Designing a nanobody against a Streptomyces acyltransferase domain

A helical surface with mixed chemistry sets a binder two tasks: to cover the nonpolar side chains closely, and to avoid burying the neighbouring charges without partners. Such a site was presented by an acyltransferase domain-containing protein from Streptomyces hygroscopicus, and the binder was a nanobody. Every structure and outcome here was predicted by computer, and no binding was measured.

Target sequence: VFVFPGQGSQWTGMGAQLLATSPVFAARMHECAQALAPFTDWDLIDVITSAPGAPGLDRVDVVQPATFAIMVSLAALWQANGIHPDAV

Starting nanobody: QVQLQESGGGLVQAGGSLRLSCAASGSILIILAMGWYRQAPGKEREQVAGIFLGGFTKYADSVKGRFTISRDNDTVYLQMNSLKPEDTAVYYCAALVVPEDSGLPLKAYWGQGTQVTVSS

Predicted structure:
């Protein structure tokens, strides 16, 4: 069963940890970063890792795409470990 | 199988207006963003304008106040006013899509481009 808690800042903290520790999550996040690049003046990985100079999650054009990228990458991690997102 | 189809390009005199449109079709779950890009001969492709789900818009500094992006469902428009010769370029539509049938979580799709020529 998938539970998606809270709003963006909780997700980005988890996202940074998963980027460092999960190859599946990291691969999906980098795919999302490549897809986002033509539409953004910021880098997804920089936002998730809170790199110096990265925009904050108080901008709607940052928080919405970043949160979505985290959700789909988390779903891929759960599927790789045998947990399907729509199983309840 | 997502396709983007641009229309509305052409030749116009400086000071004139054009309206570009781009319709997205195919196996789409959601379109998170759409945008317009341009490439002049010998130059890099640059973003002209973008519109995100929820209505947030952004523009290149060179077109602010002259160009307006808008979206109606799966169609994006670019109203270009007060056109200048330096606006001459091939204009490309792009969409950031969650495709229904590709297995990828997020993918950018591009149109074939439409020529805009502004004569002085």
């Amino acid at each position: 069963v998938f539970v998606f808690p809270g709003q963006g800042s909780q997700w980005t903290g988890m996202g940074a940890q998963l980027l460092a520790t999960s190859p599946v999550f990291a691969a999906r996040m980098h795919e999302c970063a490549q897809a986002l690049a033509p539409f953004t003046d910021w880098d997804l990985i920089d936002v998730i890792t809170s790199a110096p100079g990265a925009p904050g999650l108080d901008r709607v054009d940052v928080v919405q795409p970043a949160t979505f990228a985290i959700m789909v990458s988390l779903a891929a991690l759960w599927q790789a470990n045998g947990i399907h997102p729509d199983a309840v | 199988q997502v396709q983007l189809q641009e229309s509305g390009g052409g030749l116009v005199q400086a000071g004139g207006s054009l309206r570009l449109s781009c319709a997205a079709s195919g196996s789409i779950l959601i379109i998170l963003a759409m945008g317009w890009y341009r490439q002049a001969p010998g130059k890099e492709r640059e973003q002209v304008a973008g519109i995100f789900l929820g209505g947030f818009t952004k523009y290149a500094d060179s077109v602010k106040g002259r160009f307006t992006i808008s979206r109606d469902n799966d169609t994006v428009y670019l109203q270009m006013n007060s056109l200048k010769p330096e606006d001459t370029a091939v204009y490309y539509c792009a969409a950031l899509v969650v495709p229904e049938d590709s297995g990828l979580p997020l993918k950018a799709y591009w149109g074939q481009g439409t020529q805009v020529t502004v004569s002085s």

Residues are numbered sequentially along each chain, without an antibody numbering scheme. At the start, the nanobody's A33, A94 and L96 surrounded target F39, its L32 and V98 lay against target F68, and its framework Y37 and W110 met target P38. Replacements were always made in the nanobody, and each variant was compared with the template, meaning the best design up to that point.

1. The first variant combined A95G, L96I and L106F in CDR3. A95 had grazed target F39, L96 had rested on target A35, L36 and F39, and L106 on target C32 and L36. The modelled interaction got weaker. No reliable binding arrangement emerged, so no new contacts could be read. Reshaping two packed leucines while making the backbone more flexible may have disturbed the fit.

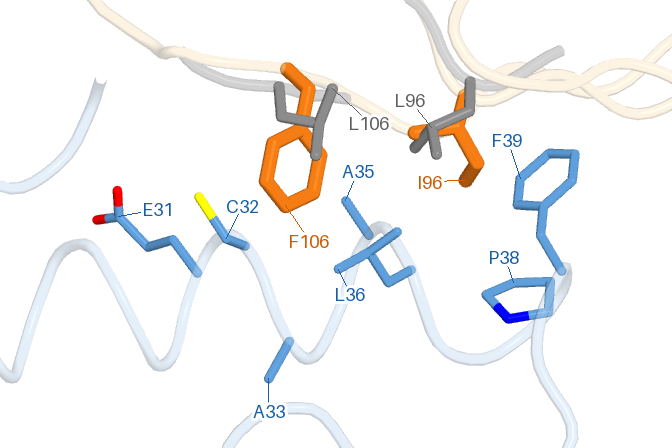
L106F and L96I overlaid on the template's pose near target C32, A35, L36 and F39, with old side chains gray, new ones orange and target residues blue. Here and below, any dashes link polar atoms that lie close in one sampled model; the discussion ignores those that don't recur across predictions.

2. Next, A95G was paired with L96Y, again altering the alanine beside target F39 and the leucine on target A35, L36 and F39. This was a poorer predicted binder, with an uncertain placement. Tyrosine may have been too large, although the glycine could also have been responsible.

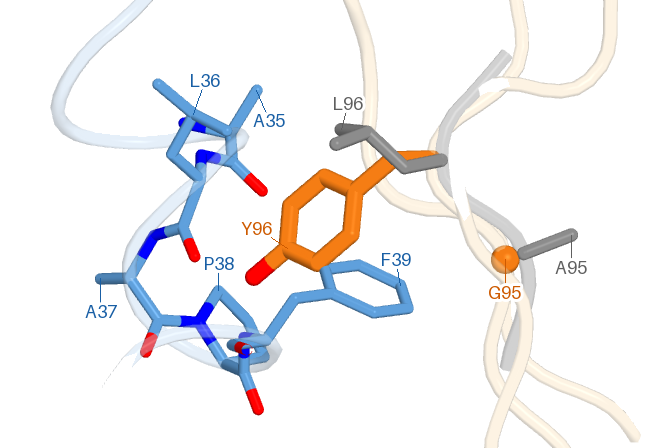
L96Y and A95G overlaid on the template's pose near target A35, L36 and F39.

3. A33Y in CDR1 came with K58H in CDR2. A33 had sat against target F39, while K58 had only brushed target F39, T40 and D41. The modelled interaction weakened, and the nanobody could not be positioned confidently. A ring in place of a methyl group might have crowded F39, and histidine lacked lysine's reach and dependable charge.

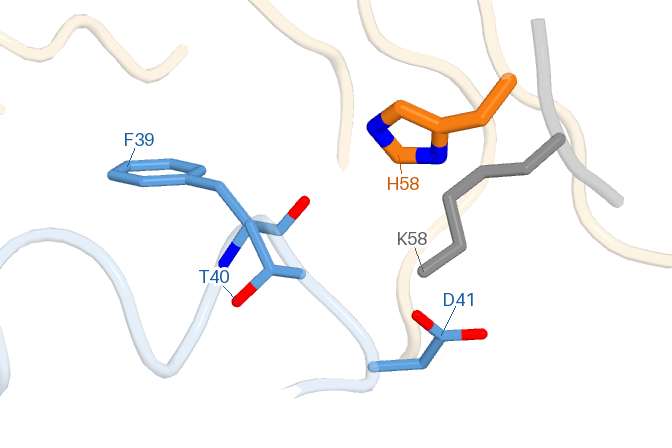
K58H beside target F39, T40 and D41.

4. L96W was tested alone, putting the largest side chain where leucine had met target A35, L36 and F39. It made a poorer predicted binder, without a dependable pose. Here the loss belonged to one replacement, and the likeliest explanation was too little room for an indole ring.

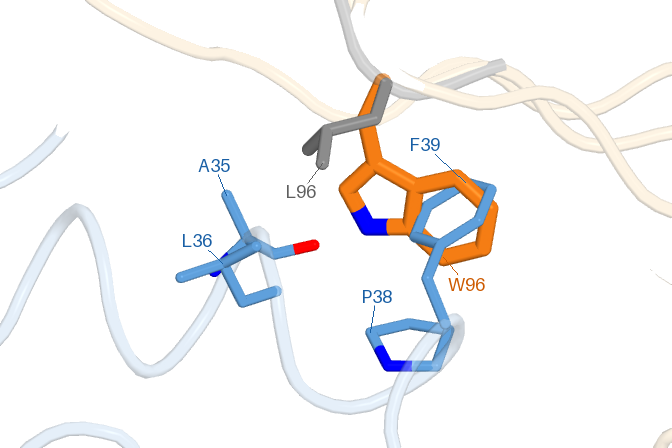
L96W overlaid on the template's pose near target A35, L36, P38 and F39.

5. L32I, A94K and L96P were made together. L32 had contacted target F68, A94 target F39, and L96 target A35, L36 and F39. The modelled interaction became weaker, and its geometry was unresolved. Lysine would bring a charge into nonpolar surroundings, and proline would remove a backbone hydrogen-bond donor; either could have been costly. The starting design remained the template.

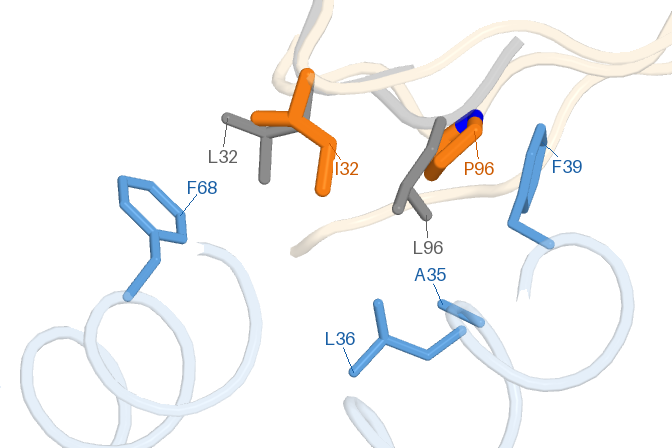
L96P and L32I overlaid on the template's pose near target A35, L36, F39 and F68.

6. L96V shortened the side chain on target A35, L36 and F39, while P105R replaced a CDR3 proline that had barely reached target R28, E31 and V72. The modelled interaction got stronger, and both replacements entered the template. V96 kept A35 and F39 but gave up L36. R105 formed a salt bridge with E31 and lay along R28, despite their like charges. The salt bridge was a plausible source of the gain, but valine's share was not separated.

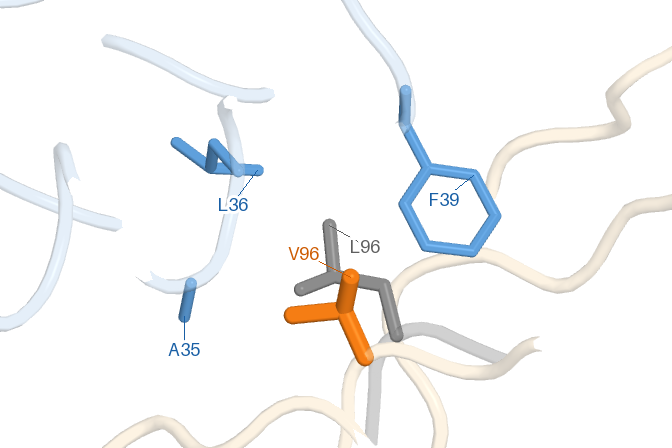
L96V against target A35, L36 and F39.

7. A108L enlarged a CDR3 alanine that had touched target A35. The result was a better predicted binder, which became the template. L108 retained A35 and also reached target P38, while the nanobody's F56 picked up target Q64 and P65. As the only replacement, leucine earned the credit, probably by covering nonpolar surface beyond alanine's reach.

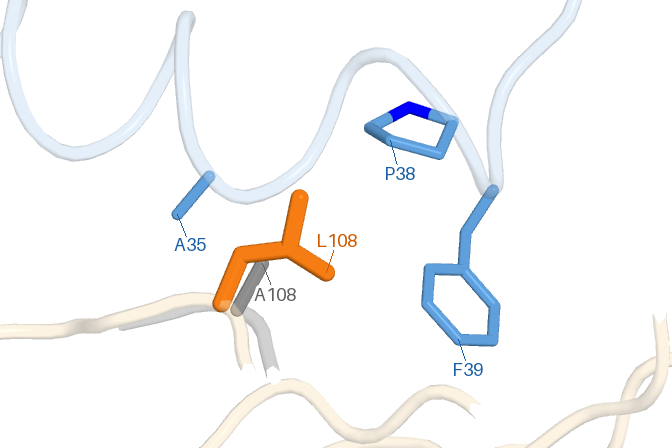
A108L near target A35, P38 and F39.

8. This variant carried F56K, L104Y and L106W. In the template, F56 of CDR2 covered target V60, D61, Q64 and P65; L104 skimmed target R28, V72 and A75; and L106 lay on target C32, L36 and F68. The modelled interaction got much weaker. Y104 settled on V72 and W106 added target A69, but K56 kept only D61. Elsewhere, the nanobody's I30 left F68, its F52 left P65, and its Y37 lost a hydrogen bond to the backbone of target F39. The larger rings may have displaced the nanobody, or lysine may have been a poor substitute for a broad aromatic face.

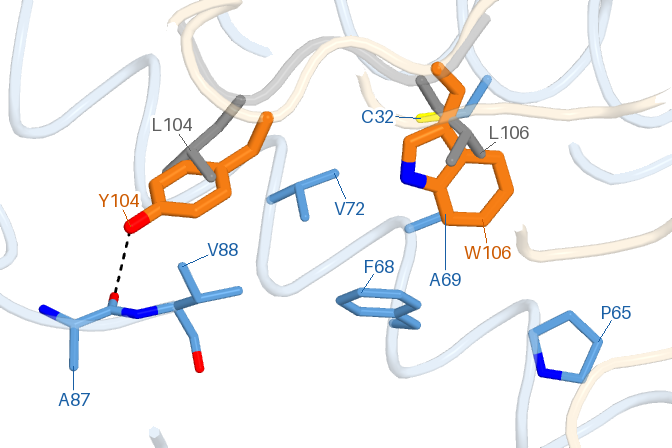
L106W and L104Y near target C32, F68, A69 and V72.

9. S102P, L106M and K107L all lay in CDR3. S102 had lacked a steady partner, L106 had contacted target C32, L36 and F68, and K107 had grazed target A35. Together they gave a better predicted binder and were carried forward. M106 added target A69, the backbone of P102 hydrogen-bonded to target Q79, and L107 stayed marginal. Flexible methionine may have fitted the space well, and proline may have steadied the loop. The Y37 bond to target F39 and the F52 contact with target P65 were lost here too, as was F56's contact with target V60, so such losses alone did not decide an outcome.

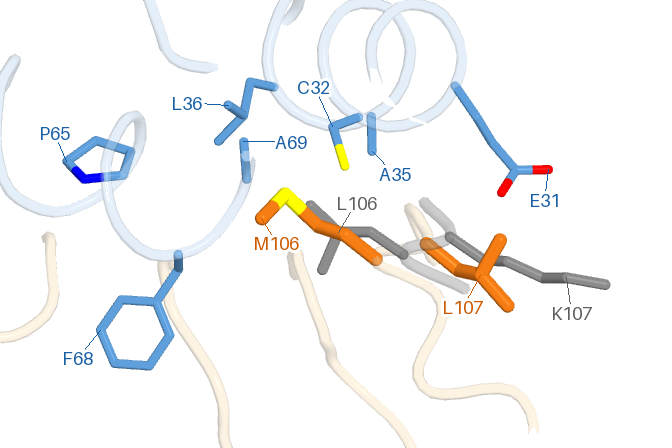
L106M and K107L near target C32, A35, L36, F68 and A69.

10. K58L and R105I exchanged two positive residues for nonpolar ones. K58 had lightly touched target F39, T40 and D41, and R105 had lain on target R28 and paired with target E31. The variant was a far poorer predicted binder, with no trustworthy pose. Isoleucine could not form the salt bridge, a likely cost, though losing the lysine may also have mattered.

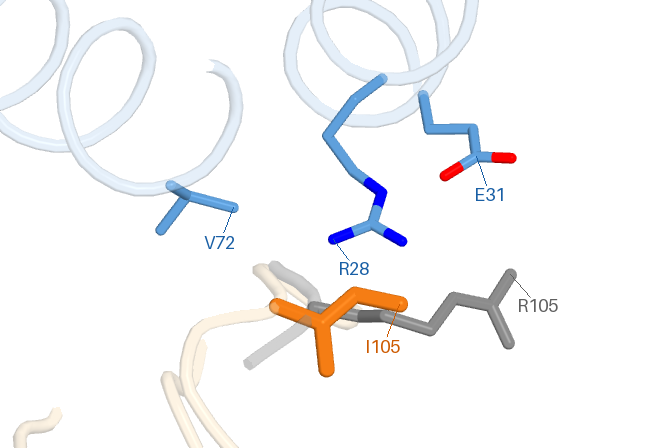
R105I beside target R28, E31 and V72.

11. F52Y added a hydroxyl to a CDR2 ring resting on target F39, and G103L replaced a CDR3 glycine whose backbone hydrogen-bonded to target R28. The modelled interaction was essentially unchanged, and the template was kept. Y52 stayed on F39 and bonded to its backbone, whereas L103 only brushed R28 and target Q79. One hydrogen bond may simply have been traded for another.

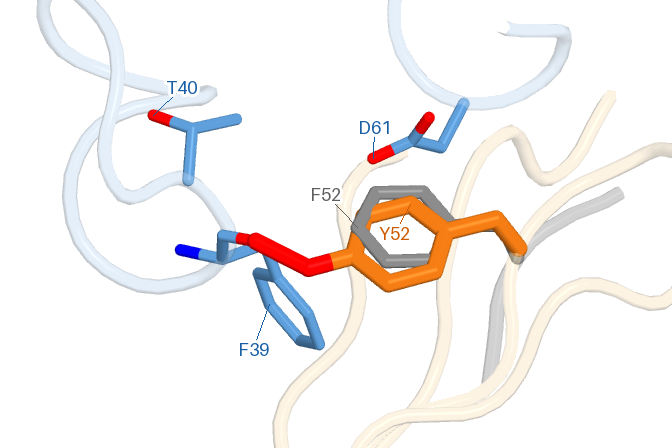
F52Y near target F39, T40 and D61.

12. K58F was combined with L104M. Both old residues had made only glancing contacts, K58 with target F39, T40 and D41, and L104 with target R28, V72 and A75. The modelled interaction weakened greatly, and no convincing pose was found. Those light contacts did not explain so large a loss. Every variant lacking K58 had lost its pose, which suggested a role for the lysine, though it was never replaced alone.

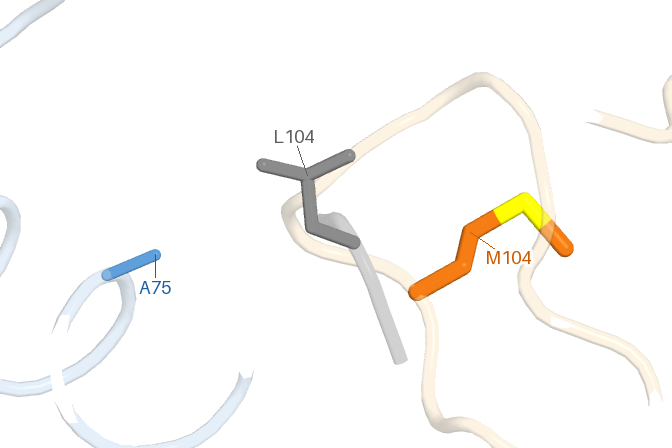
L104M overlaid on the template's pose near target A75.

13. L32I, F56V and P99L spanned all three CDRs. L32 had lain against target F68 and F56 against target D61, while P99 had no regular contact. A stronger modelled interaction made this the template. I32 added target P65, V56 kept D61, and L99 still had no partner. The nanobody also gained contacts from V98 to target V72 and from L107 to target E31, and a bond from L104's backbone to target R28. Removing proline may have let CDR3 settle differently.

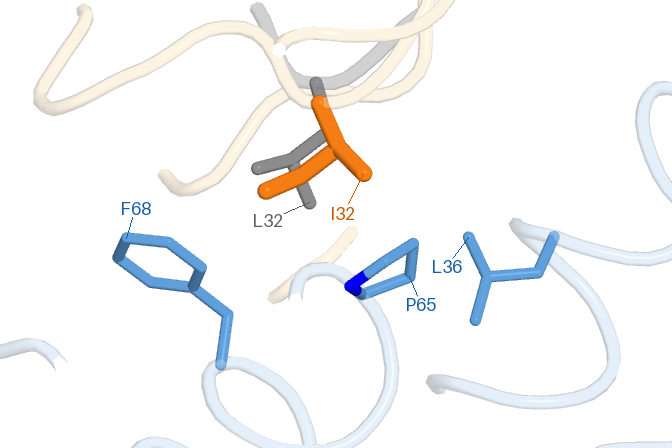
L32I near target L36, P65 and F68.

14. I32L and P102S restored two original residues, alongside A33V. I32 had touched target P65 and F68, A33 target F39, and P102, by now, only the edge of target D86. The predicted binder was neither better nor poorer, so the template stood. L32 lost P65, V33 stayed on F39, and S102 found no lasting partner. Unless the effects cancelled, these positions tolerated modest changes.

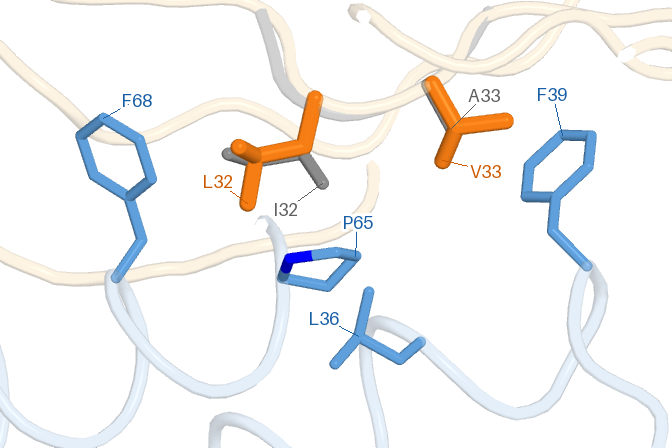
I32L and A33V near target L36, F39, P65 and F68.

15. D101E and G103D altered the middle of CDR3, where D101 had no stable contact and G103 barely met target Q79. The modelled interaction grew stronger, and both were retained. E101 just reached target P85 and D86, and D103 just reached target R28. Aspartate may have been attracted to that arginine, but such faint contacts left the gain largely unexplained.

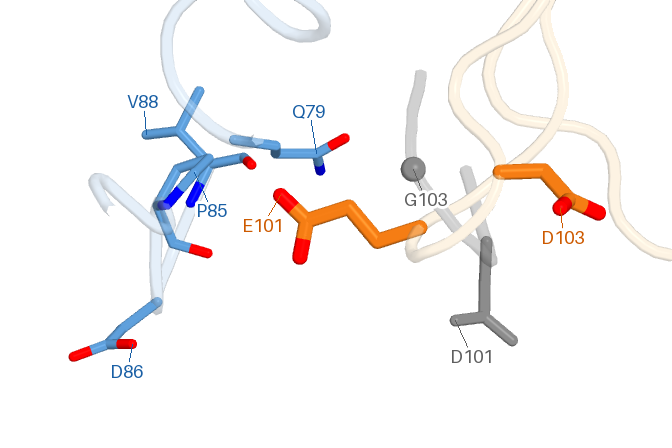
D101E and G103D near target Q79, P85, D86 and V88.

16. V56I, V96T and R105T were introduced together. V56 had contacted target D61, V96 target A35, L36 and F39, and R105 target R28 and, through its salt bridge, E31. This gave a poorer predicted binder, which was not kept. I56 stayed on D61, and T96 bonded to the backbone of A35 but left L36. T105 lost the salt bridge, and the nanobody's L107 also left E31. New contacts from its L104 and M106 apparently did not make up for the lost charge pairing or the more polar residue at 96.

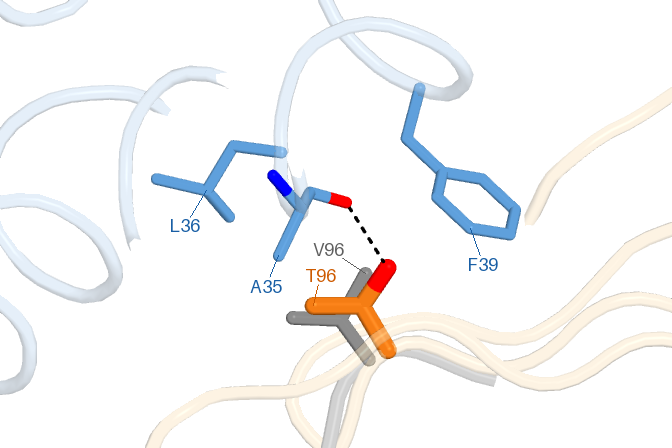
V96T against target A35, L36 and F39.

The best design overall was variant 15, a far better predicted binder than the start, with a confidently modelled interface. It carried L32I, F56V, L96V, P99L, D101E, S102P, G103D, P105R, L106M, K107L and A108L.

Final nanobody: QVQLQESGGGLVQAGGSLRLSCAASGSILIIIAMGWYRQAPGKEREQVAGIFLGGVTKYADSVKGRFTISRDNDTVYLQMNSLKPEDTAVYYCAAVVVLEEPDLRMLLYWGQGTQVTVSS

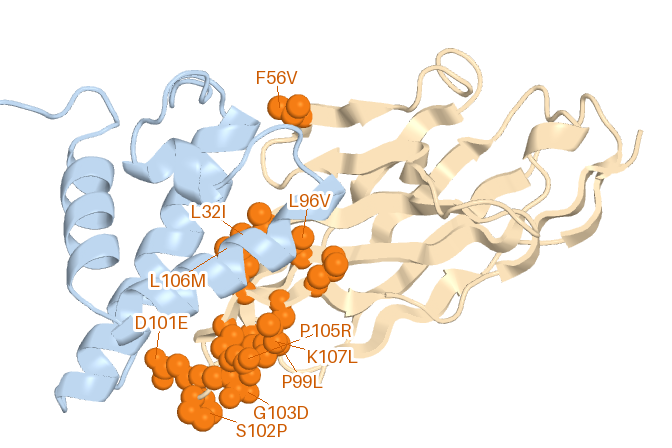
The final complex, with the target pale blue, the nanobody pale orange and side chains that differ from the start as orange spheres.

For this target, the predictions favored close aliphatic packing with charged partners alongside. Target A35, L36 and F39 were covered by compact nanobody residues at 33, 94 and 96. Target P38 was met by Y37 and by leucine at 108, the only gain traced to a single replacement. Methionine at 106 spanned target C32, L36, F68 and A69, while I30, I32 and L53 also covered F68.

Among the polar contacts, the predictions favored keeping arginine at 105 opposite target E31, and lysine at 58, which finally hydrogen-bonded to the backbone of target F39. The clearest thing to avoid was tryptophan at 96. Rings at 33 or 106, tyrosine or proline at 96, a charge at 94, and the removal of K58 or R105 also accompanied weaker modelled interactions, though always alongside other replacements.